The target was a DUF4258 domain-containing protein from Clostridiaceae.

Target sequence: MIEQLAEKMIRKKINEGDFDVTEHAMARMTERKIDFNKVLDCIIKGKTVEFQTDRRINDIKVLFQEATDKKPEIYTVVAALDTPLIITVCRTKEEVWECIDNVLQRRERYKR

Starting nanobody binder, numbered sequentially along the chain: QWQLVESGGGLVQAGGSLRLSCTASGFTIGLVTAGWYRQTAGNEREWVAFIIPKGRIFYADSVKGRFTISRDNAKNTVYLQMNSLKPEDTAVYYCATYDGLEGGRTSWGQGTPVTVSS

Predicted starting complex, target first:
Amino acid sequence: MIEQLAEKMIRKKINEGDFDVTEHAMARMTERKIDFNKVLDCIIKGKTVEFQTDRRINDIKVLFQEATDKKPEIYTVVAALDTPLIITVCRTKEEVWECIDNVLQRRERYKR
Amino acid sequence: QWQLVESGGGLVQAGGSLRLSCTASGFTIGLVTAGWYRQTAGNEREWVAFIIPKGRIFYADSVKGRFTISRDNAKNTVYLQMNSLKPEDTAVYYCATYDGLEGGRTSWGQGTPVTVSS
Repeated sequence: MIEQLAEKMIRKKINEGDFDVTEHAMARMTERKIDFNKVLDCIIKGKTVEFQTDRRINDIKVLFQEATDKKPEIYTVVAALDTPLIITVCRTKEEVWECIDNVLQRRERYKR
Repeated sequence: QWQLVESGGGLVQAGGSLRLSCTASGFTIGLVTAGWYRQTAGNEREWVAFIIPKGRIFYADSVKGRFTISRDNAKNTVYLQMNSLKPEDTAVYYCATYDGLEGGRTSWGQGTPVTVSS
């Protein structure tokens, strides 16, 4: 319930152009040759594949995989703050992620 | 219907300046994320600068302090002021927008060439 609310809020705010991006995420976009528009598409059109809660700082992070009818190749990590914060953009690694019905699932040995 | 028209590119000597313009038609530039990308020969396109509707601006490290993005809503135009140009800034510069409404829409200009000679 709280995680679904965070997901909705993030998408609404991104859609409205009300968000921030970390220096790390900007560096990743450059390193990985990922267009900024593709990052926004990933959040707006993509599928939520994981929620991460860090109880030490009391926050929720949402992972969005890219929208595709093929094997997803990127995902975006967004912190559910009042102004959503794009934390990083990652290319999927088969050692960490498996793909079931075009949805990424974290492999058991990498679960938190 | 939705179009972006870039202008202002050309040939300039190193250390010089150019101002690129991108005028939108068919939509309001101030309501979308707008930015500049560039592509050098033999390489993938890379982002340069962008501005979101709320006005926050982001720059690639390679252009910080030299390039300035701005928006004039009355003219429906986004600008890229490029100062202290270097030969490595030589590229085709593209304007692009992302409208998150109705599931997201991307628009691209056709590009304006910039050549910086040493």

All structures and binding changes were computed predictions, not measurements.

The first mutant carried F58Y in the binder's CDR2, where Phe58 had rested against target Val21 and Met26. Benchmarked against the starting sequence, it ranked higher for predicted binding and became the parent sequence. Tyr58 kept those contacts and hydrogen-bonded to target Asp20 and the Val21 backbone, which apparently outweighed the loss of binder Arg56's salt bridge to Asp20.

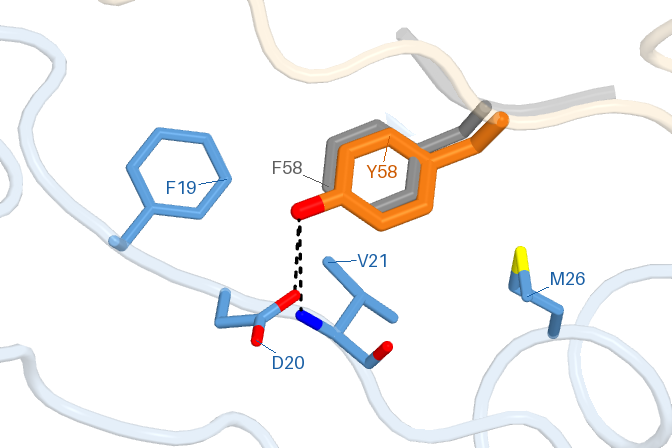
F58Y, with the old side chain in gray, the new one in orange, and target Phe19, Asp20, Val21 and Met26 in blue. Throughout, dashed lines are the polar contacts of just the one model drawn; the description keeps to bonds found in a majority of the models.

The next mutant combined Y58F, removing that hydroxyl, with L101A and T106E in CDR3, where Leu101 had touched target Asn15 and Thr106 target Asn37. Carrying these swaps, the binder was predicted to attach more firmly, and it became the parent sequence. Phe58 now lay against target Phe19, Asp20, Val21, Met26 and Phe36, and the Arg56 salt bridge returned. The Ala101 backbone hydrogen-bonded to Asn15, and Glu106 to Asn37. No single swap could be credited.

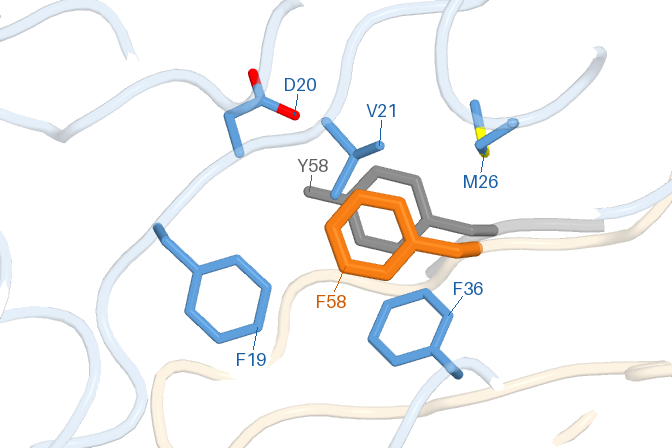
Y58F with target Phe19, Asp20, Val21, Met26 and Phe36.

T33V changed a CDR1 threonine that sat against target Phe36 and Leu40. Predicted binding after the swap was about the same, so the parent sequence stayed. Val33 touched target Phe19 and Leu40, while binder Lys54 gained a salt bridge to target Asp18 and binder Lys64 lost one to target Glu23. The similarly sized valine seemed merely to trade contacts.

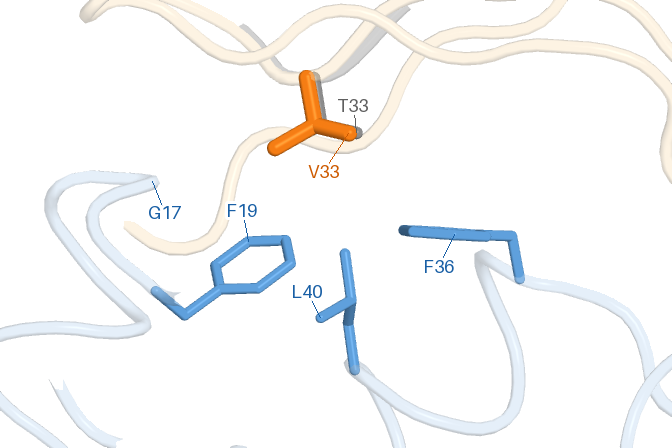
T33V beside target Gly17, Phe19, Phe36 and Leu40.

R105K replaced a CDR3 arginine with no lasting target contact. The modelled outcome for engagement was essentially no change, and Arg105 was retained. Lysine also stayed clear of the target and preserved the charge, which probably explained the tolerance.

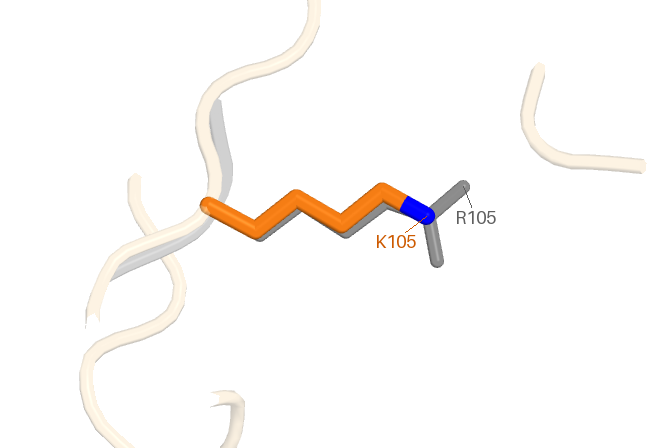
R105K, with no target residue near enough to draw.

G100N added a side chain in CDR3, where Gly100 had only grazed target Asn15. The computed strength of binding shrank, and the swap was dropped. Asn100 touched Asn15 and hydrogen-bonded to the target Ile14 backbone, but binder Trp47 lost target Phe36 and binder Thr97 lost its backbone hydrogen bond to target Asn37. Replacing the flexible glycine may have shifted the loop.

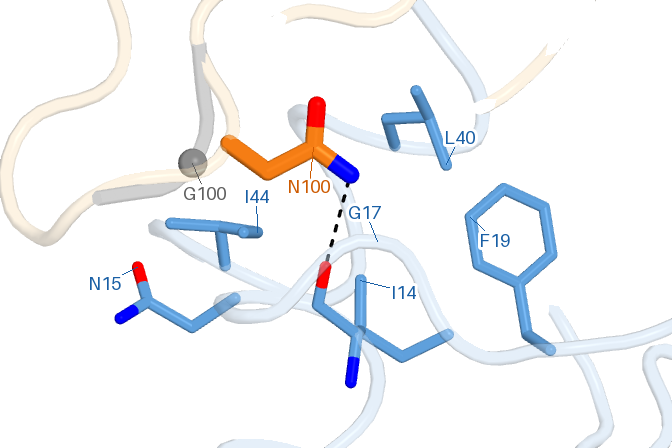
G100N among target Ile14, Asn15, Gly17, Phe19, Leu40 and Ile44.

K54Y exchanged the CDR2 lysine lying against target Asp18. Predicted association was strongly disfavored relative to the parent sequence, which was kept. Tyr54 touched target Gly17 as well as Asp18, so the cost may have come from removing a positive charge beside an acidic residue.

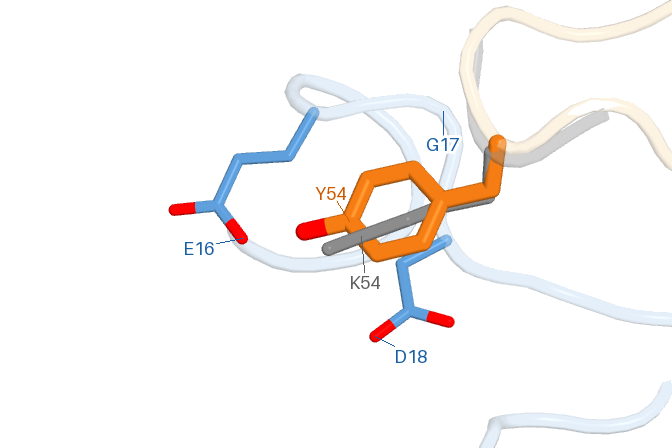
K54Y next to target Glu16, Gly17 and Asp18.

R56K altered the CDR2 arginine that formed a salt bridge with target Asp20 and a hydrogen bond with the target Phe19 backbone. Against the parent sequence, this mutant ranked about equally for predicted binding and was not adopted. Lys56 lost the hydrogen bond but held the salt bridge, suggesting that charge mattered most here.

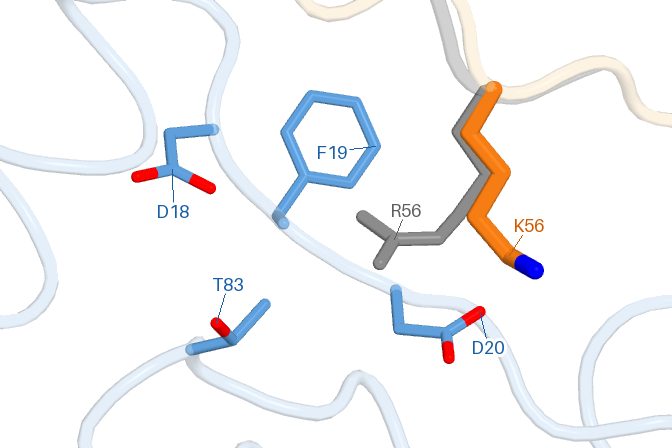
R56K with target Asp18, Phe19, Asp20 and Thr83.

T33V, I57T and A101L came together. Binder Thr33 had touched target Phe36 and Leu40, Ile57 in CDR2 had no stable partner, and the Ala101 backbone had bonded to target Asn15. With these swaps, the binder was expected to attach far less firmly, and none was kept. Val33 added target Phe19, Thr57 remained unengaged, and Leu101 only brushed Asn15, while binder Trp47, Ile52 and Phe58 each lost some packing. T33V alone had been neutral, which pointed to the other swaps or the combination.

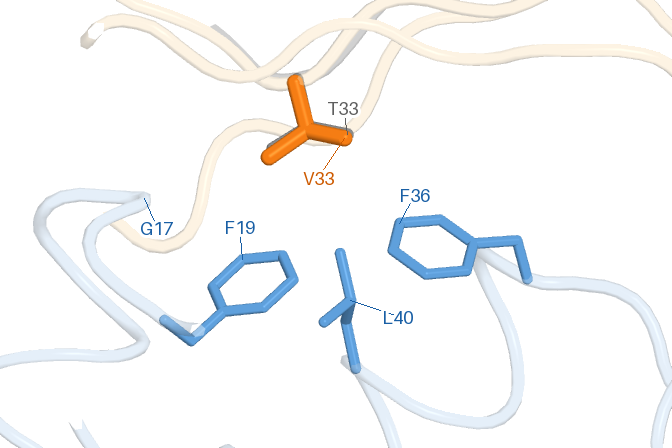
T33V from this mutant, with target Gly17, Phe19, Phe36 and Leu40.

E106Y replaced the CDR3 glutamate hydrogen-bonded to target Asn37. Modelled binding afterward was much weaker, so Glu106 stayed. Tyr106 bonded to the Asn37 backbone and leaned on target Asn37 and Asp41, but binder Trp47 lost target Phe36 and binder Thr97 lost its bond to Asn37. Fitting the ring in may have disturbed the wider interface.

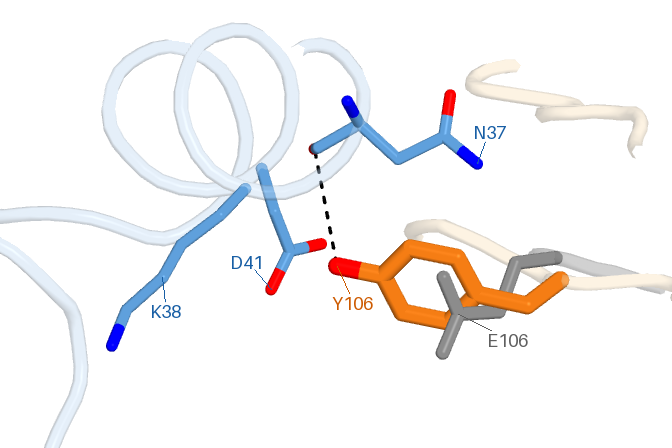
E106Y near target Asn37, Lys38 and Asp41.

A101Y changed the CDR3 alanine whose backbone bonded to target Asn15. The predicted outcome for engagement was a large loss, and the swap was discarded. Tyr101 merely skimmed target Asn15 and Glu16, without the hydrogen bond. A small side chain probably made it easier for the loop backbone to settle against this helix.

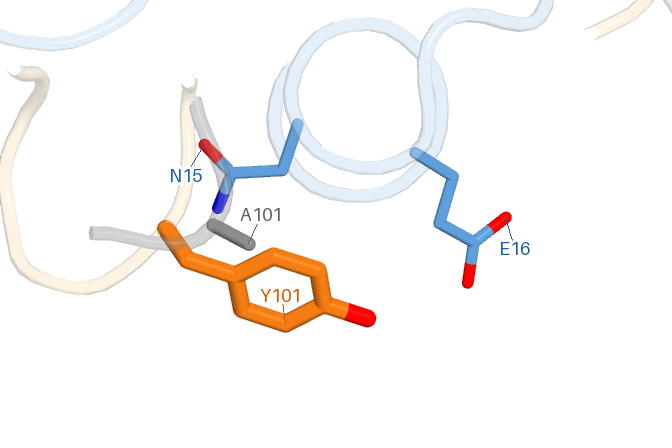
A101Y beside target Asn15 and Glu16.

Another mutant joined K54N, F58L and A101Y. Binder Lys54 had touched target Asp18, Phe58 the patch around target Val21, and Ala101 target Asn15. Predicted binding strength fell, and the parent sequence stood. Asn54 hydrogen-bonded to Asp18 and the target Gly17 and Phe19 backbones, Leu58 kept only target Val21, Met26 and Phe36, and Tyr101 rested on target Glu16. The drop was milder than with A101Y alone, so the CDR2 swaps may have partly compensated.

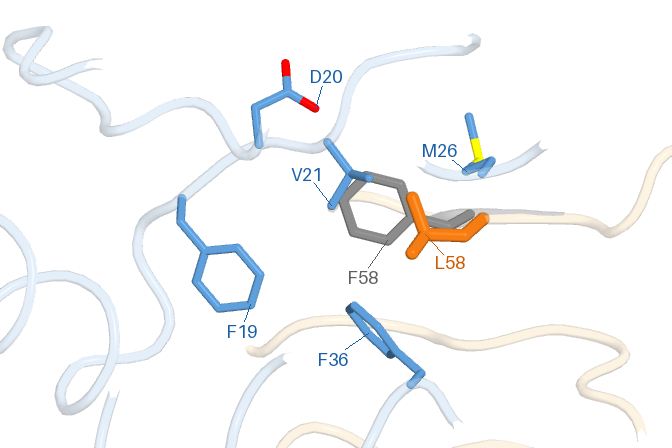
F58L with target Phe19, Asp20, Val21, Met26 and Phe36.

I52N put an amide in CDR2, where Ile52 had lain against target Gly17 and Phe19. Computed association was favored over the parent sequence, and this mutant took its place. Asn52 preserved the packing and hydrogen-bonded to the backbones of both residues. Binder Arg56 gave up its bond to Phe19 but gained a salt bridge to target Asp18 and contact with target Thr83. The amide likely suited the exposed backbone of this target loop, to which an isoleucine side chain could not hydrogen-bond.

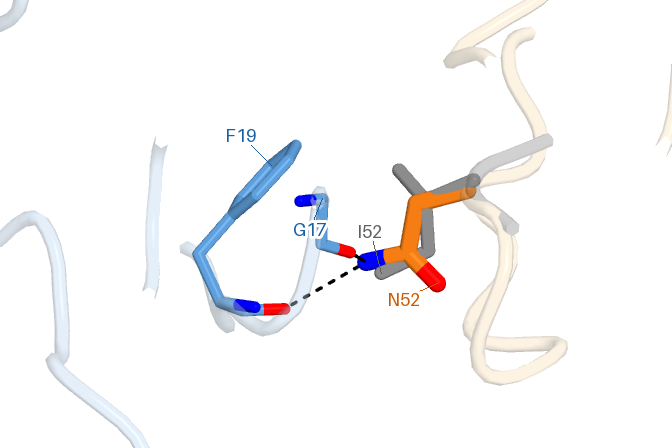
I52N against target Gly17 and Phe19.

F58R replaced the binder ring that contacted target Phe19, Asp20, Val21, Met26 and Phe36. Benchmarked against the new parent sequence, the mutant ranked far lower for predicted binding and was set aside. Arg58 formed a salt bridge with Asp20, bonded to the Val21 backbone and touched target Glu23. These polar contacts apparently could not replace the hydrophobic packing.

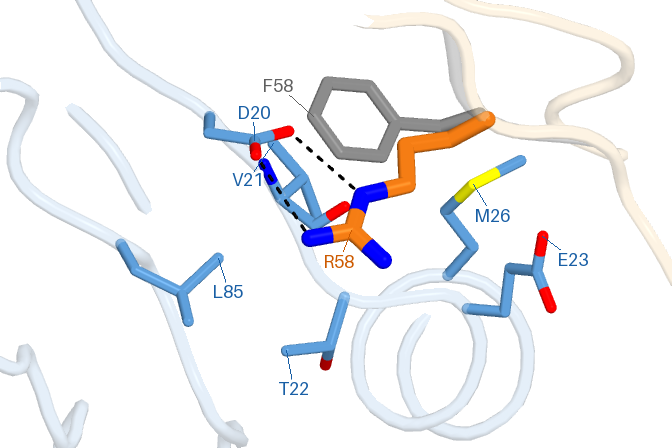
F58R, with the old binder laid onto the new pose, near target Asp20, Val21, Thr22, Glu23, Met26 and Leu85.

N52S was combined with T97N and Y98W in CDR3. Binder Asn52 had bonded to target Gly17 and Phe19, and the Thr97 backbone to target Asn37. Binder Tyr98 had covered target Asn37, Leu40 and Asp41, hydrogen-bonding to Asp41. Carrying all three swaps, the binder was predicted to hold much less firmly, and they were dropped. Trp98 kept the tyrosine's contacts and added target Ile14 and Ile44, but Ser52 and Asn97 scarcely reached the target. The missing hydrogen bonds were a plausible cause, though no swap was isolated.

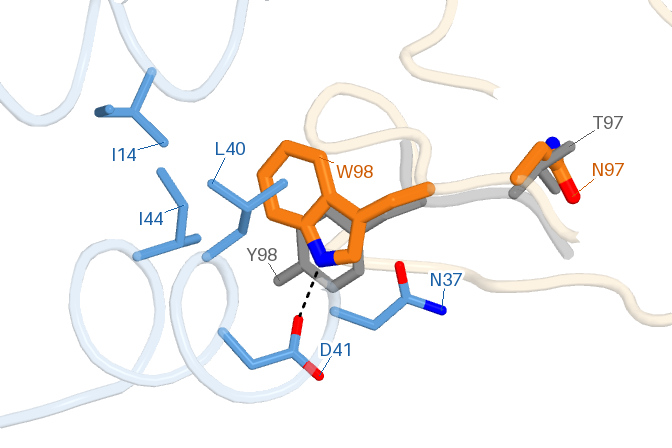
Y98W and T97N with target Ile14, Asn37, Leu40, Asp41 and Ile44.

T33V, K54G and E106T changed binder residues that had contacted target Leu40, Asp18 and Asn37, respectively. Predicted binding after these swaps was far weaker, leaving the parent sequence in place. Val33 added target Phe19 and Thr106 still bonded to Asn37, but Gly54 made no lasting contact and binder Arg56 lost target Asp18 and Thr83. Releasing Asp18 may have mattered, although the effects could not be separated.

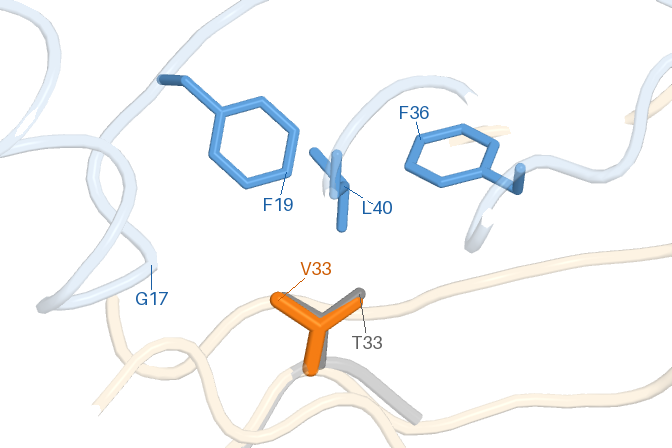
T33V in this combination, near target Gly17, Phe19, Phe36 and Leu40.

A96Y enlarged a residue at the base of CDR3 that had only grazed target Asn37. The computed outcome for engagement was a loss, so Ala96 remained. Tyr96 gained no contact, while binder Thr33 lost target Leu40 and binder Tyr37 lost target Asp35 and its bond to the target Phe36 backbone. The ring probably crowded its neighbors.

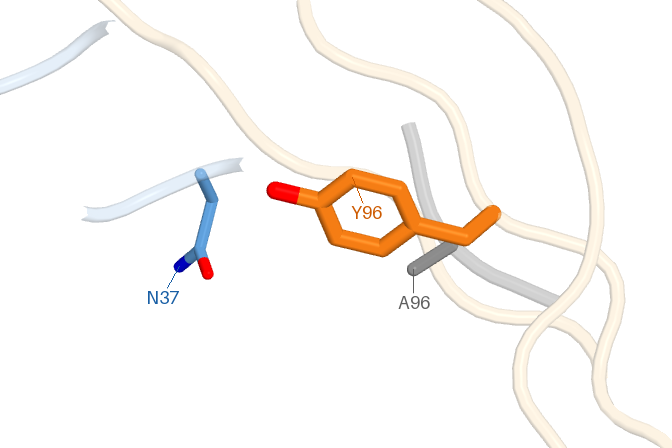
A96Y beside target Asn37.

N52Y replaced the CDR2 amide bonded to the target Gly17 and Phe19 backbones. The predicted strength of binding shrank sharply, and Asn52 was retained. The mutant could not be placed reliably on the target, so contacts offered no explanation.

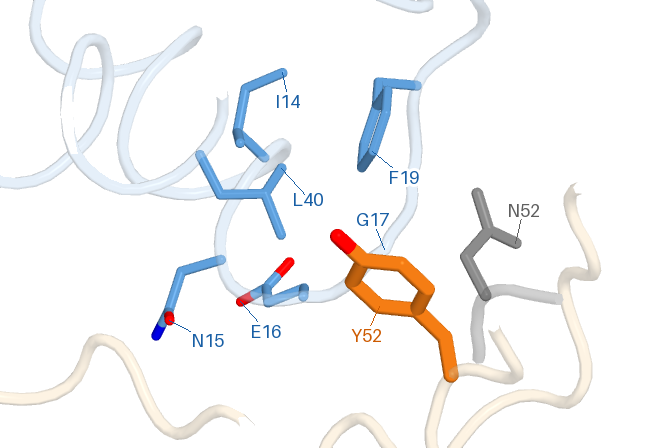
N52Y with target Ile14, Asn15, Glu16, Gly17, Phe19 and Leu40.

The best design overall carried I52N, L101A and T106E. Its predicted binding was far better than that of the starting nanobody, and its interface was modelled with confidence.

Final sequence: QWQLVESGGGLVQAGGSLRLSCTASGFTIGLVTAGWYRQTAGNEREWVAFINPKGRIFYADSVKGRFTISRDNAKNTVYLQMNSLKPEDTAVYYCATYDGAEGGRESWGQGTPVTVSS

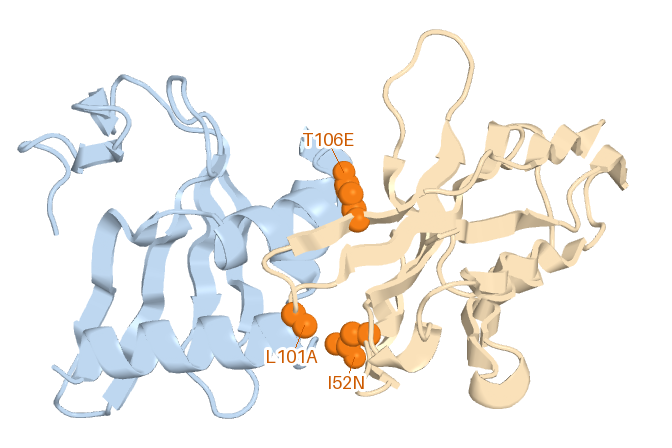
The whole final complex, with the target in pale blue, the binder in pale orange and the side chains changed by I52N, L101A and T106E as orange spheres.

Along the target loop from Gly17 to Val21, the predictions favored a binder with an amide at position 52 to hydrogen-bond to the backbone, and positive side chains at 54 and 56 beside target Asp18 and Asp20. Either arginine or lysine served at 56. Near target Val21, Met26 and Phe36, they favored an aromatic ring at binder position 58, alongside binder Trp47 and Phe50, which were never varied.

On the target helix around Asn37, binder Tyr37, Tyr98, Glu106 and the Thr97 backbone supplied hydrogen bonds, while small residues at binder positions 100 and 101 suited the approach to target Asn15. The predictions disfavored tyrosine at binder positions 52, 54, 96, 101 and 106, arginine at 58 and asparagine at 100. Extra local contacts from a larger side chain often came at the expense of contacts elsewhere.